# Minibinder variants against a TerB family tellurite resistance protein

The target is a TerB family tellurite resistance protein from Myxococcota.

Target sequence (possibly a single domain): MKIDDLEAHEKLALGGLIRVLIRVDGSFSEAEEEALNAVAEDIGGADALWRVISQSAQELRDDDAIRENAQKVVRPEARTMIRETLEGIALAETIEPSEQRLLDWVDETWGLKS

Starting binder sequence: SGEERELRQQDAVLLSRYLRRKYRDLGLTDEDIDRVFRQVIGGRPASEATLDEYHEFYARMDAAVKAKQ

Predicted structure:
């Protein structure tokens, strides 16, 4: 599944959750940027992904807005694609407890418990 | 709010790093990139740039690259 296959609110959820994920580890390293770009190649390319991040920053201004919008994602294939993208970014370095808490929240919210 | 300001500041850092890398890879110099950025924010410090200003910068840089193609 590619970014272009996502609906508008699903794109906003992808971009918004990436912004939360990166912020909760307290830093944004070159290794994380490289991981973001590498993961993006599997889903439509770095430019497409960064435009989705940029659009979500314009429309979803805080964590509550991001999480509220993410709850509107209902398609299983979109949920799986977004969750796998977040995991790929988080695994660029050791997953921090705050990153794991976000991933756990997503899994609970979308019924993806592991 | 404090949480909104922190998220928007982090967003600005992310976008700035990505945009500068992207346009360097497309062959623009740091001087070219800084010139366009200054057109958007004027004399204000870069640390005060808003997300809306980074989005305008992004749009202007895309237009500049397309004009060279």
């Amino acid at each position: 599944m590619k970014i272009d296959d996502l609906e508008a609110h699903e794109k906003l959820a992808l971009g918004g959750l990436i912004r939360v994920l990166i912020r909760v580890d307290g830093s944004f390293s070159e290794a994380e940027e490289e991981a973001l770009n590498a993961v993006a190649e599997d889903i439509g390319g770095a430019d497409a992904l960064w435009r989705v991040i940029s659009q979500s920053a314009q429309e979803l201004r805080d964590d509550d807005a991001i999480r509220e919008n993410a709850q509107k994602v209902v398609r299983p294939e979109a949920r799986t694609m977004i969750r796998e993208t977040l995991e790929g970014i988080a695994l660029a370095e050791t997953i921090e407890p705050s990153e794991q808490r976000l991933l756990d929240w997503v899994d609970e919210t979308w019924g993806l418990k592991s | 709010s404090g949480e909104e300001r922190e998220l928007r500041q982090q967003d600005a850092v992310l976008l700035s790093r990505y945009l500068r890398r992207k346009y360097r890879d497309l062959g623009l110099t740091d001087e070219d990139i800084d010139r366009v950025f200054r057109q958007v924010i004027g004399g204000r410090p870069a640390s005060e740039a808003t997300l809306d200003e980074y989005h305008e910068f992004y749009a202007r840089m895309d237009a500049a690259v397309k004009a060279k193609q």

All structures and outcomes here are computational predictions, not laboratory measurements.

## Round 1: Y18K

Relative to the starting design, the first parent, Y18K is predicted to greatly weaken association with the target. Y18, on binder helix 1, hydrogen bonds to target D47 and rests against target W50. The lysine variant cannot be placed reliably, so there are no new contacts to compare, though burying a charge beside W50 may be costly. The parent keeps Y18.

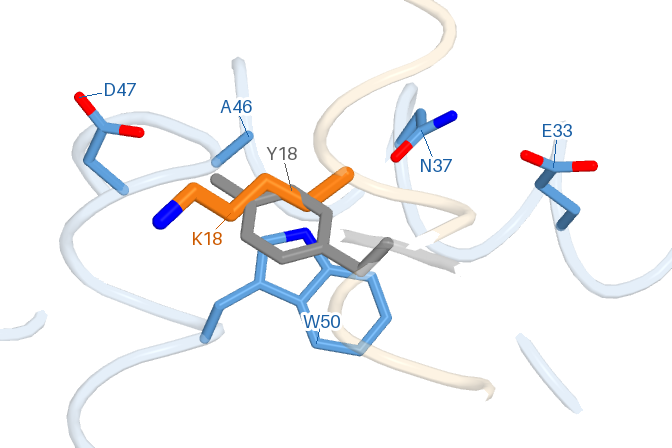
Y18K with the old side chain in gray, the new one in orange, and target residues, including D47 and W50, in blue. In every panel, a dashed line is a polar contact in that particular model; the text follows the consensus of the predictions, so the two can differ.

## Round 2: Y18M

Under Y18M, predicted binding is far better. Methionine gives up the hydrogen bond to target D47 but nestles among target L36, L49, W50 and I53. The binder shifts, and its L15 gains contact with target I53 and a backbone hydrogen bond to target W50. A flexible, nonpolar side chain seems to suit this hydrophobic patch better than a rigid ring or a charge. This variant becomes the parent.

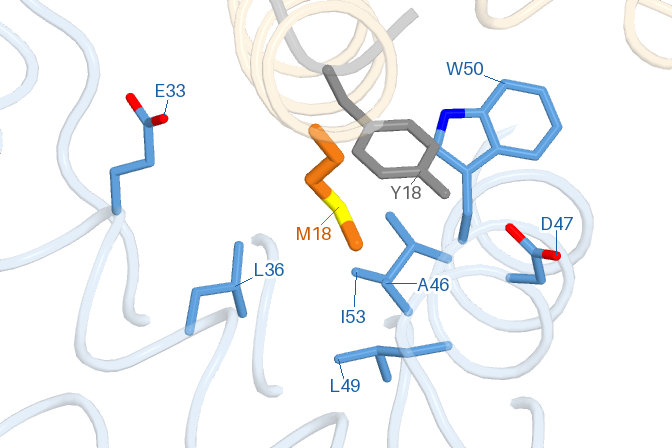
Y18M with target L36, D47, L49, W50 and I53.

## Round 3: R17Y

When R17Y is introduced into the parent, predicted binding declines. R17, on binder helix 1, lies against target F28, hydrogen bonds to its backbone and forms a salt bridge with target E33. Tyrosine preserves only the packing, and its ring may be a poor match for this partly polar site. The parent keeps R17.

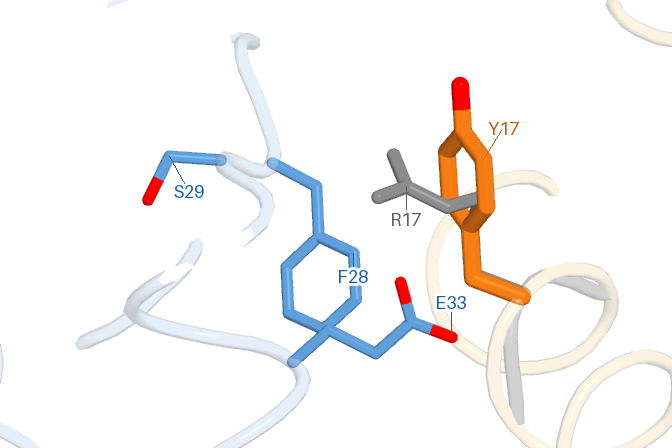
R17Y with target F28, S29 and E33.

## Round 4: E48W

Relative to the parent, E48W seems to leave modelled complex formation unaffected. The position lies in a binder loop, where neither glutamate nor tryptophan makes lasting contact with the target, so the added hydrophobic surface apparently goes unused. The mutation is not kept.

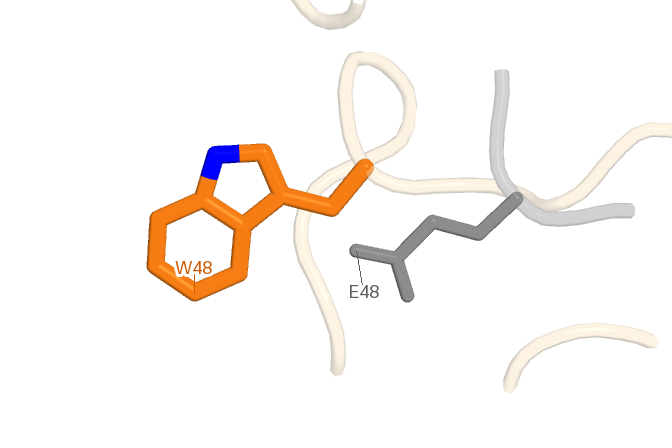
E48W, with the old binder overlaid on the new pose and no target residue near enough to show.

## Round 5: L19E

For L19E, the predicted effect on binding is unfavorable. L19, on binder helix 1, touches target W50, and glutamate does too. The likely difference is chemical: a carboxylate is costly to remove from water and makes a poorer neighbor for the indole ring than leucine. L19 stays.

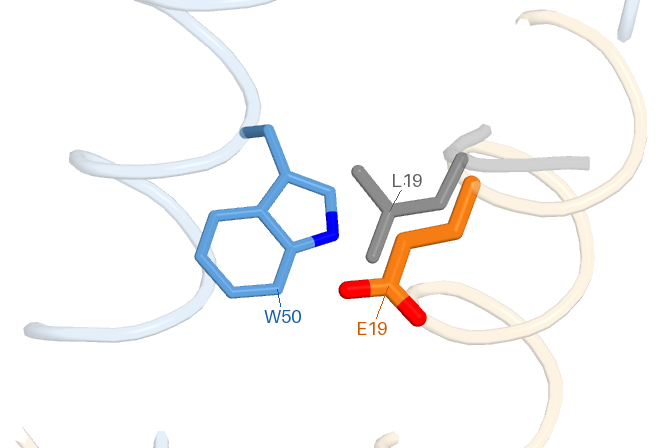
L19E beside target W50.

## Round 6: Y58K

With Y58K in place, predicted binding rises sharply. Y58, on binder helix 3, touches and hydrogen bonds to target D47. Lysine makes a salt bridge there instead and lies against target W50. The charge pairing and new packing plausibly outweigh the nearby positive charge of target R51. The Y18M/Y58K variant becomes the parent.

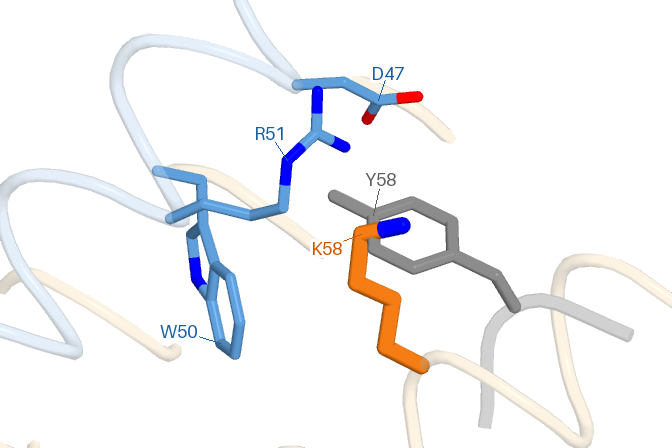
Y58K with target D47, W50 and R51.

## Round 7: L19I

Compared with the parent, L19I greatly weakens the predicted association. Isoleucine still touches target W50, and binder R21 and L51 even gain contacts, so the contacts do not explain the drop. Branching at the beta carbon may fit poorly in this part of the helix. The parent keeps L19.

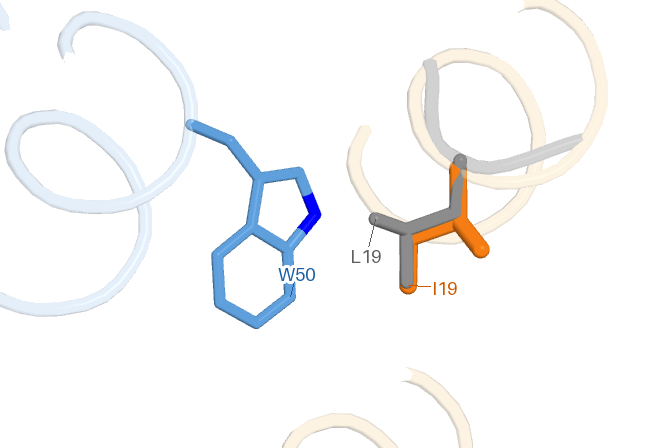
L19I beside target W50.

## Round 8: K22L

Under K22L, computed binding is essentially unaffected. K22, on binder helix 1, forms a salt bridge with target D47, while leucine simply packs against that residue. The charge pair therefore appears replaceable, perhaps because the packing compensates. With no clear gain, K22 stays.

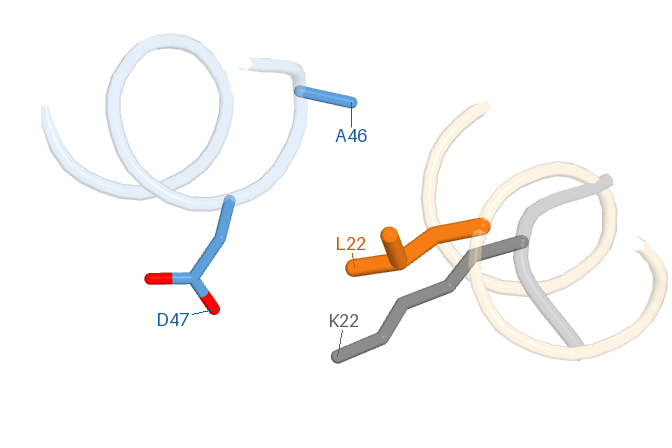
K22L with target A46 and D47.

## Round 9: Y54F

When Y54F is introduced, predicted binding holds steady. At this position on binder helix 3, either ring rests against target W50, suggesting that the tyrosine hydroxyl adds little. Binder H55 loses its hydrogen bond to target S54 without an evident net cost. The parent is unchanged.

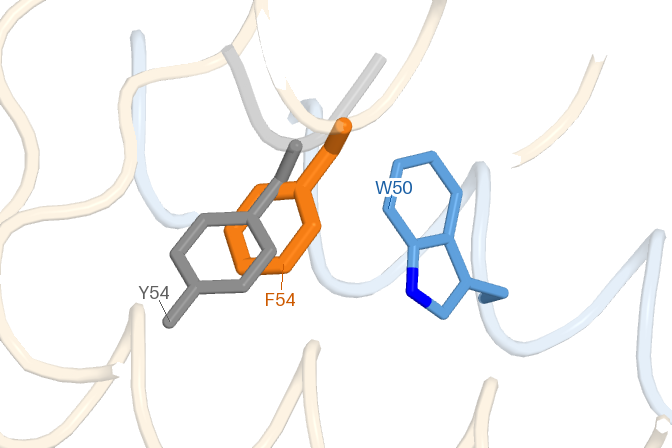
Y54F beside target W50.

## Round 10: K22Q

Relative to the parent, K22Q seems to disfavor modelled complex formation. Glutamine loses the salt bridge to target D47 and touches target A46 instead. Since lysine and leucine both reach D47, some contact with that residue may matter more than charge alone. The mutation is dropped.

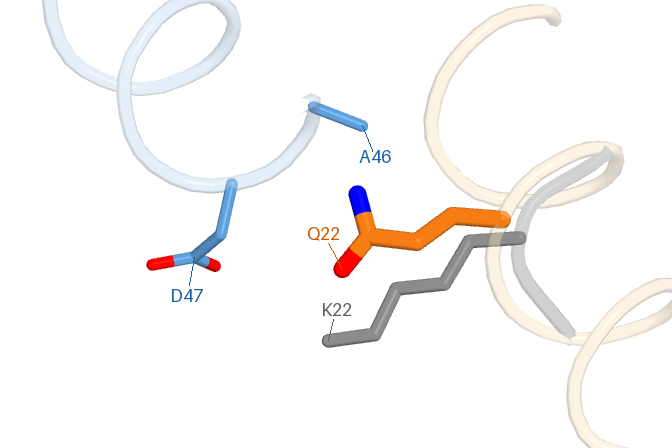
K22Q with target A46 and D47.

## Round 11: R8S

For R8S, the computed binding verdict is neutral. R8, on binder helix 1, pairs with target D63 but also sits near the positive charge of target R19. Serine makes no persistent contact, so an attraction and a repulsion disappear together and may roughly cancel. The parent keeps R8.

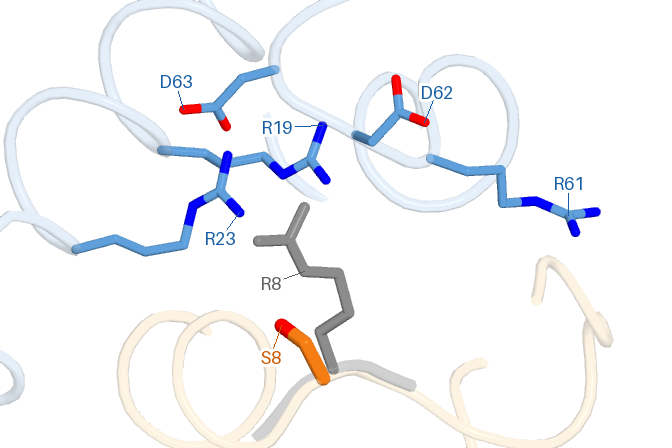
R8S with target R19, R23, R61, D62 and D63.

## Round 12: H55I

With H55I in place, predicted binding falls. H55, on binder helix 3, lies against target W50 and hydrogen bonds to target S54. Isoleucine keeps only the W50 contact, and binder L14 loses touch with target I22. The same hydrogen bond vanishes harmlessly under Y54F, so side-chain shape or the altered packing may also matter. H55 stays.

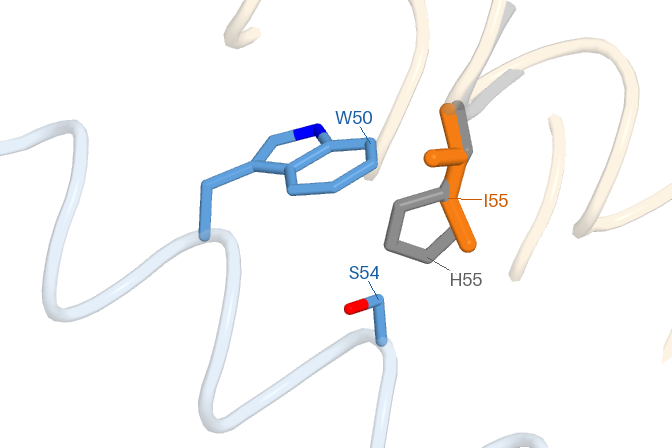
H55I with target W50 and S54.

## Round 13: R24L

Relative to the parent, R24L does not appreciably alter the predicted association. R24, on binder helix 1, only grazes target E33, and leucine has no consistent partner on the target. Binder R21 picks up a contact with that glutamate. The mutated position appears peripheral, and the parent is unchanged.

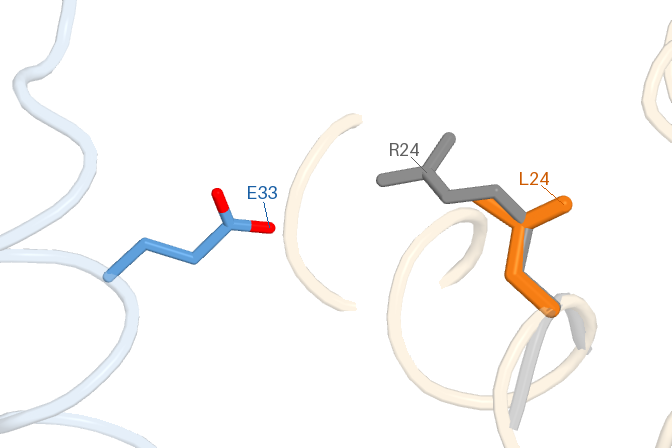
R24L with target E33.

## Round 14: E4R

Under E4R, predicted binding is about the same. E4, near the start of binder helix 1, touches target R61 and forms a salt bridge with it, whereas arginine finds no stable contact. Tolerance of a charge reversal suggests that this pair contributes little, as is common for salt bridges exposed to water. E4 stays.

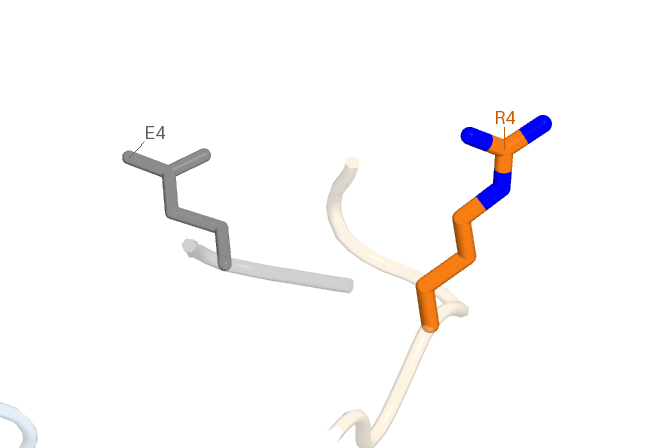
E4R, with the old binder overlaid on the new pose and no target residue near enough to show.

## Round 15: R17W

When R17W is introduced into the parent, modelled binding declines. Tryptophan spreads over target F28, E32, E33 and L36 but loses arginine's hydrogen bond to the F28 backbone and its salt bridge to E33. Binder R21 takes over that salt bridge, while binder L14 loses contact with target R19. As with tyrosine, a bulky ring seems ill suited here, despite the broader contact. The mutation is dropped.

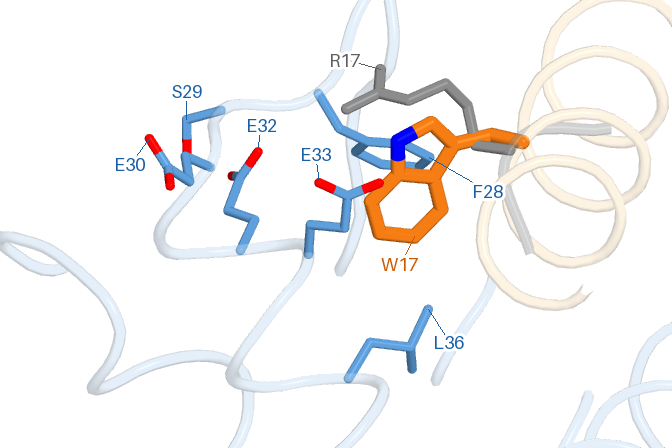
R17W with target F28, E32, E33 and L36.

## Round 16: K22A

Compared with the parent, K22A is predicted to disfavor complex formation. Alanine no longer reaches target D47, and new contacts from binder L51 to target A57 and binder H55 to target Q58 apparently do not compensate. This agrees with the idea that the position needs to engage D47. The parent keeps K22.

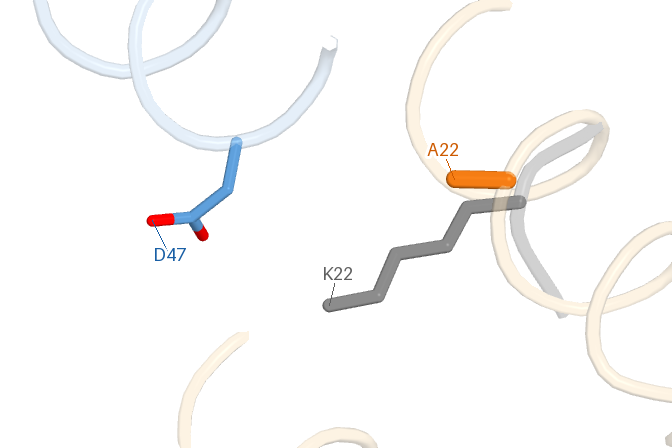
K22A with target D47.

## Round 17: R17N

For R17N, the predicted effect on binding is neutral. Asparagine stays against target F28 without arginine's hydrogen bond or salt bridge, and binder R21 pairs with target E33. The same substitute pairing does not rescue R17W, so the aromatic variants probably suffer from their bulk or character, beyond any lost polar bonds. R17 stays.

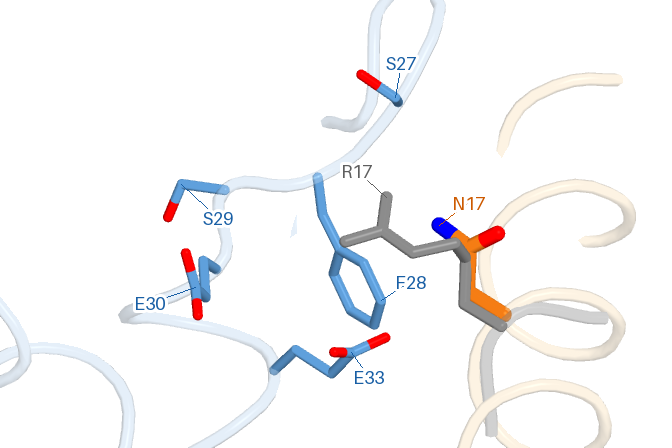
R17N with target S27, F28, S29, E30 and E33.

## Round 18: L15I

With L15I in place, computed binding falls. L15, on binder helix 1, fits against target W50, I53 and S54 and has a backbone hydrogen bond to W50. Isoleucine retains only the packing against W50. Moving the branch closer to the backbone seems to spoil the fit, and the parent keeps L15.

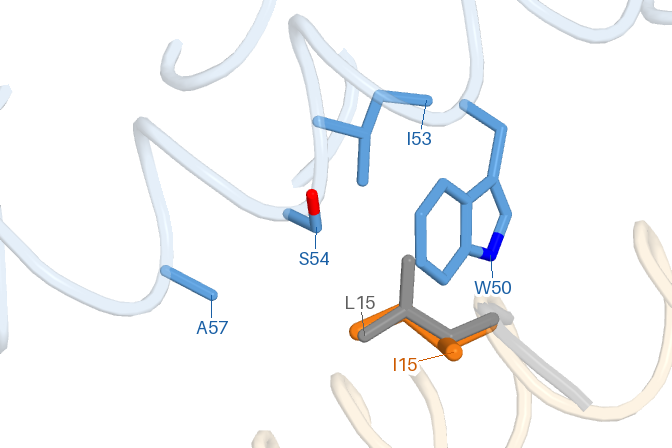
L15I with target W50, I53, S54 and A57.

## Round 19: Y54L

Relative to the parent, Y54L strengthens the predicted association. Leucine only brushes target W50, where tyrosine packs against it. Binder L51 gains contact with target A57, and binder L14 loses contact with target R19. These changes do not clearly explain the gain, though the neutral Y54F result suggests that removing the ring may let neighboring residues settle better. The mutation is kept.

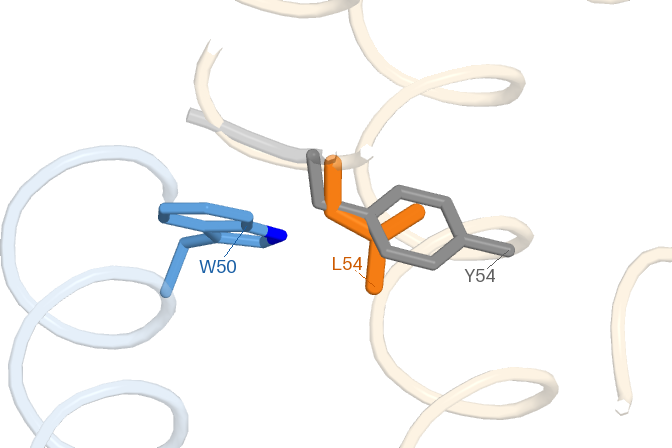
Y54L beside target W50.

## The Y18M/Y54L/Y58K design

The best design overall carries Y18M/Y54L/Y58K. Its interface is modelled with confidence, and it is predicted to bind far better than the starting design.

Final binder sequence: SGEERELRQQDAVLLSRMLRRKYRDLGLTDEDIDRVFRQVIGGRPASEATLDELHEFKARMDAAVKAKQ

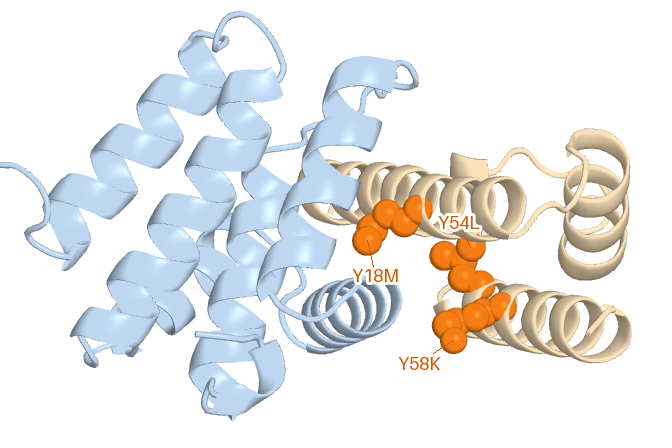
The final complex, with the target in pale blue, the binder in pale orange and the Y18M/Y54L/Y58K side chains as orange spheres.

## What this target wants from a binder

The predictions favor closely fitted nonpolar side chains around target W50. Binder M18 reaches the patch that W50 forms with target L36, L49 and I53, and does far better than tyrosine, while lysine does far worse than either. Binder L15 and L19 flank it, and their shape appears to count: isoleucine is disfavored at both, especially position 19, where glutamate is also unfavorable. Binder L14 extends the packing to target I22 and F28, and binder D11 pairs with target R19, although neither position is varied here.

On binder helix 3, the predictions favor leucine over an aromatic ring at position 54, histidine over isoleucine at 55, and lysine over tyrosine at 58. In the final model, binder K58 still touches target W50 but lacks its salt bridge to target D47, so its advantage may not rest on charge alone.

Around this core, the predictions favor a side chain at binder position 22 that engages target D47, such as lysine or leucine, over glutamine or alanine. Beside target F28 and E33, binder position 17 accepts polar arginine or asparagine, while tyrosine and tryptophan are best avoided. Binder positions 4, 8, 24 and 48 each tolerate the one mutation tried, making them the likeliest places to vary the sequence at little cost to predicted binding.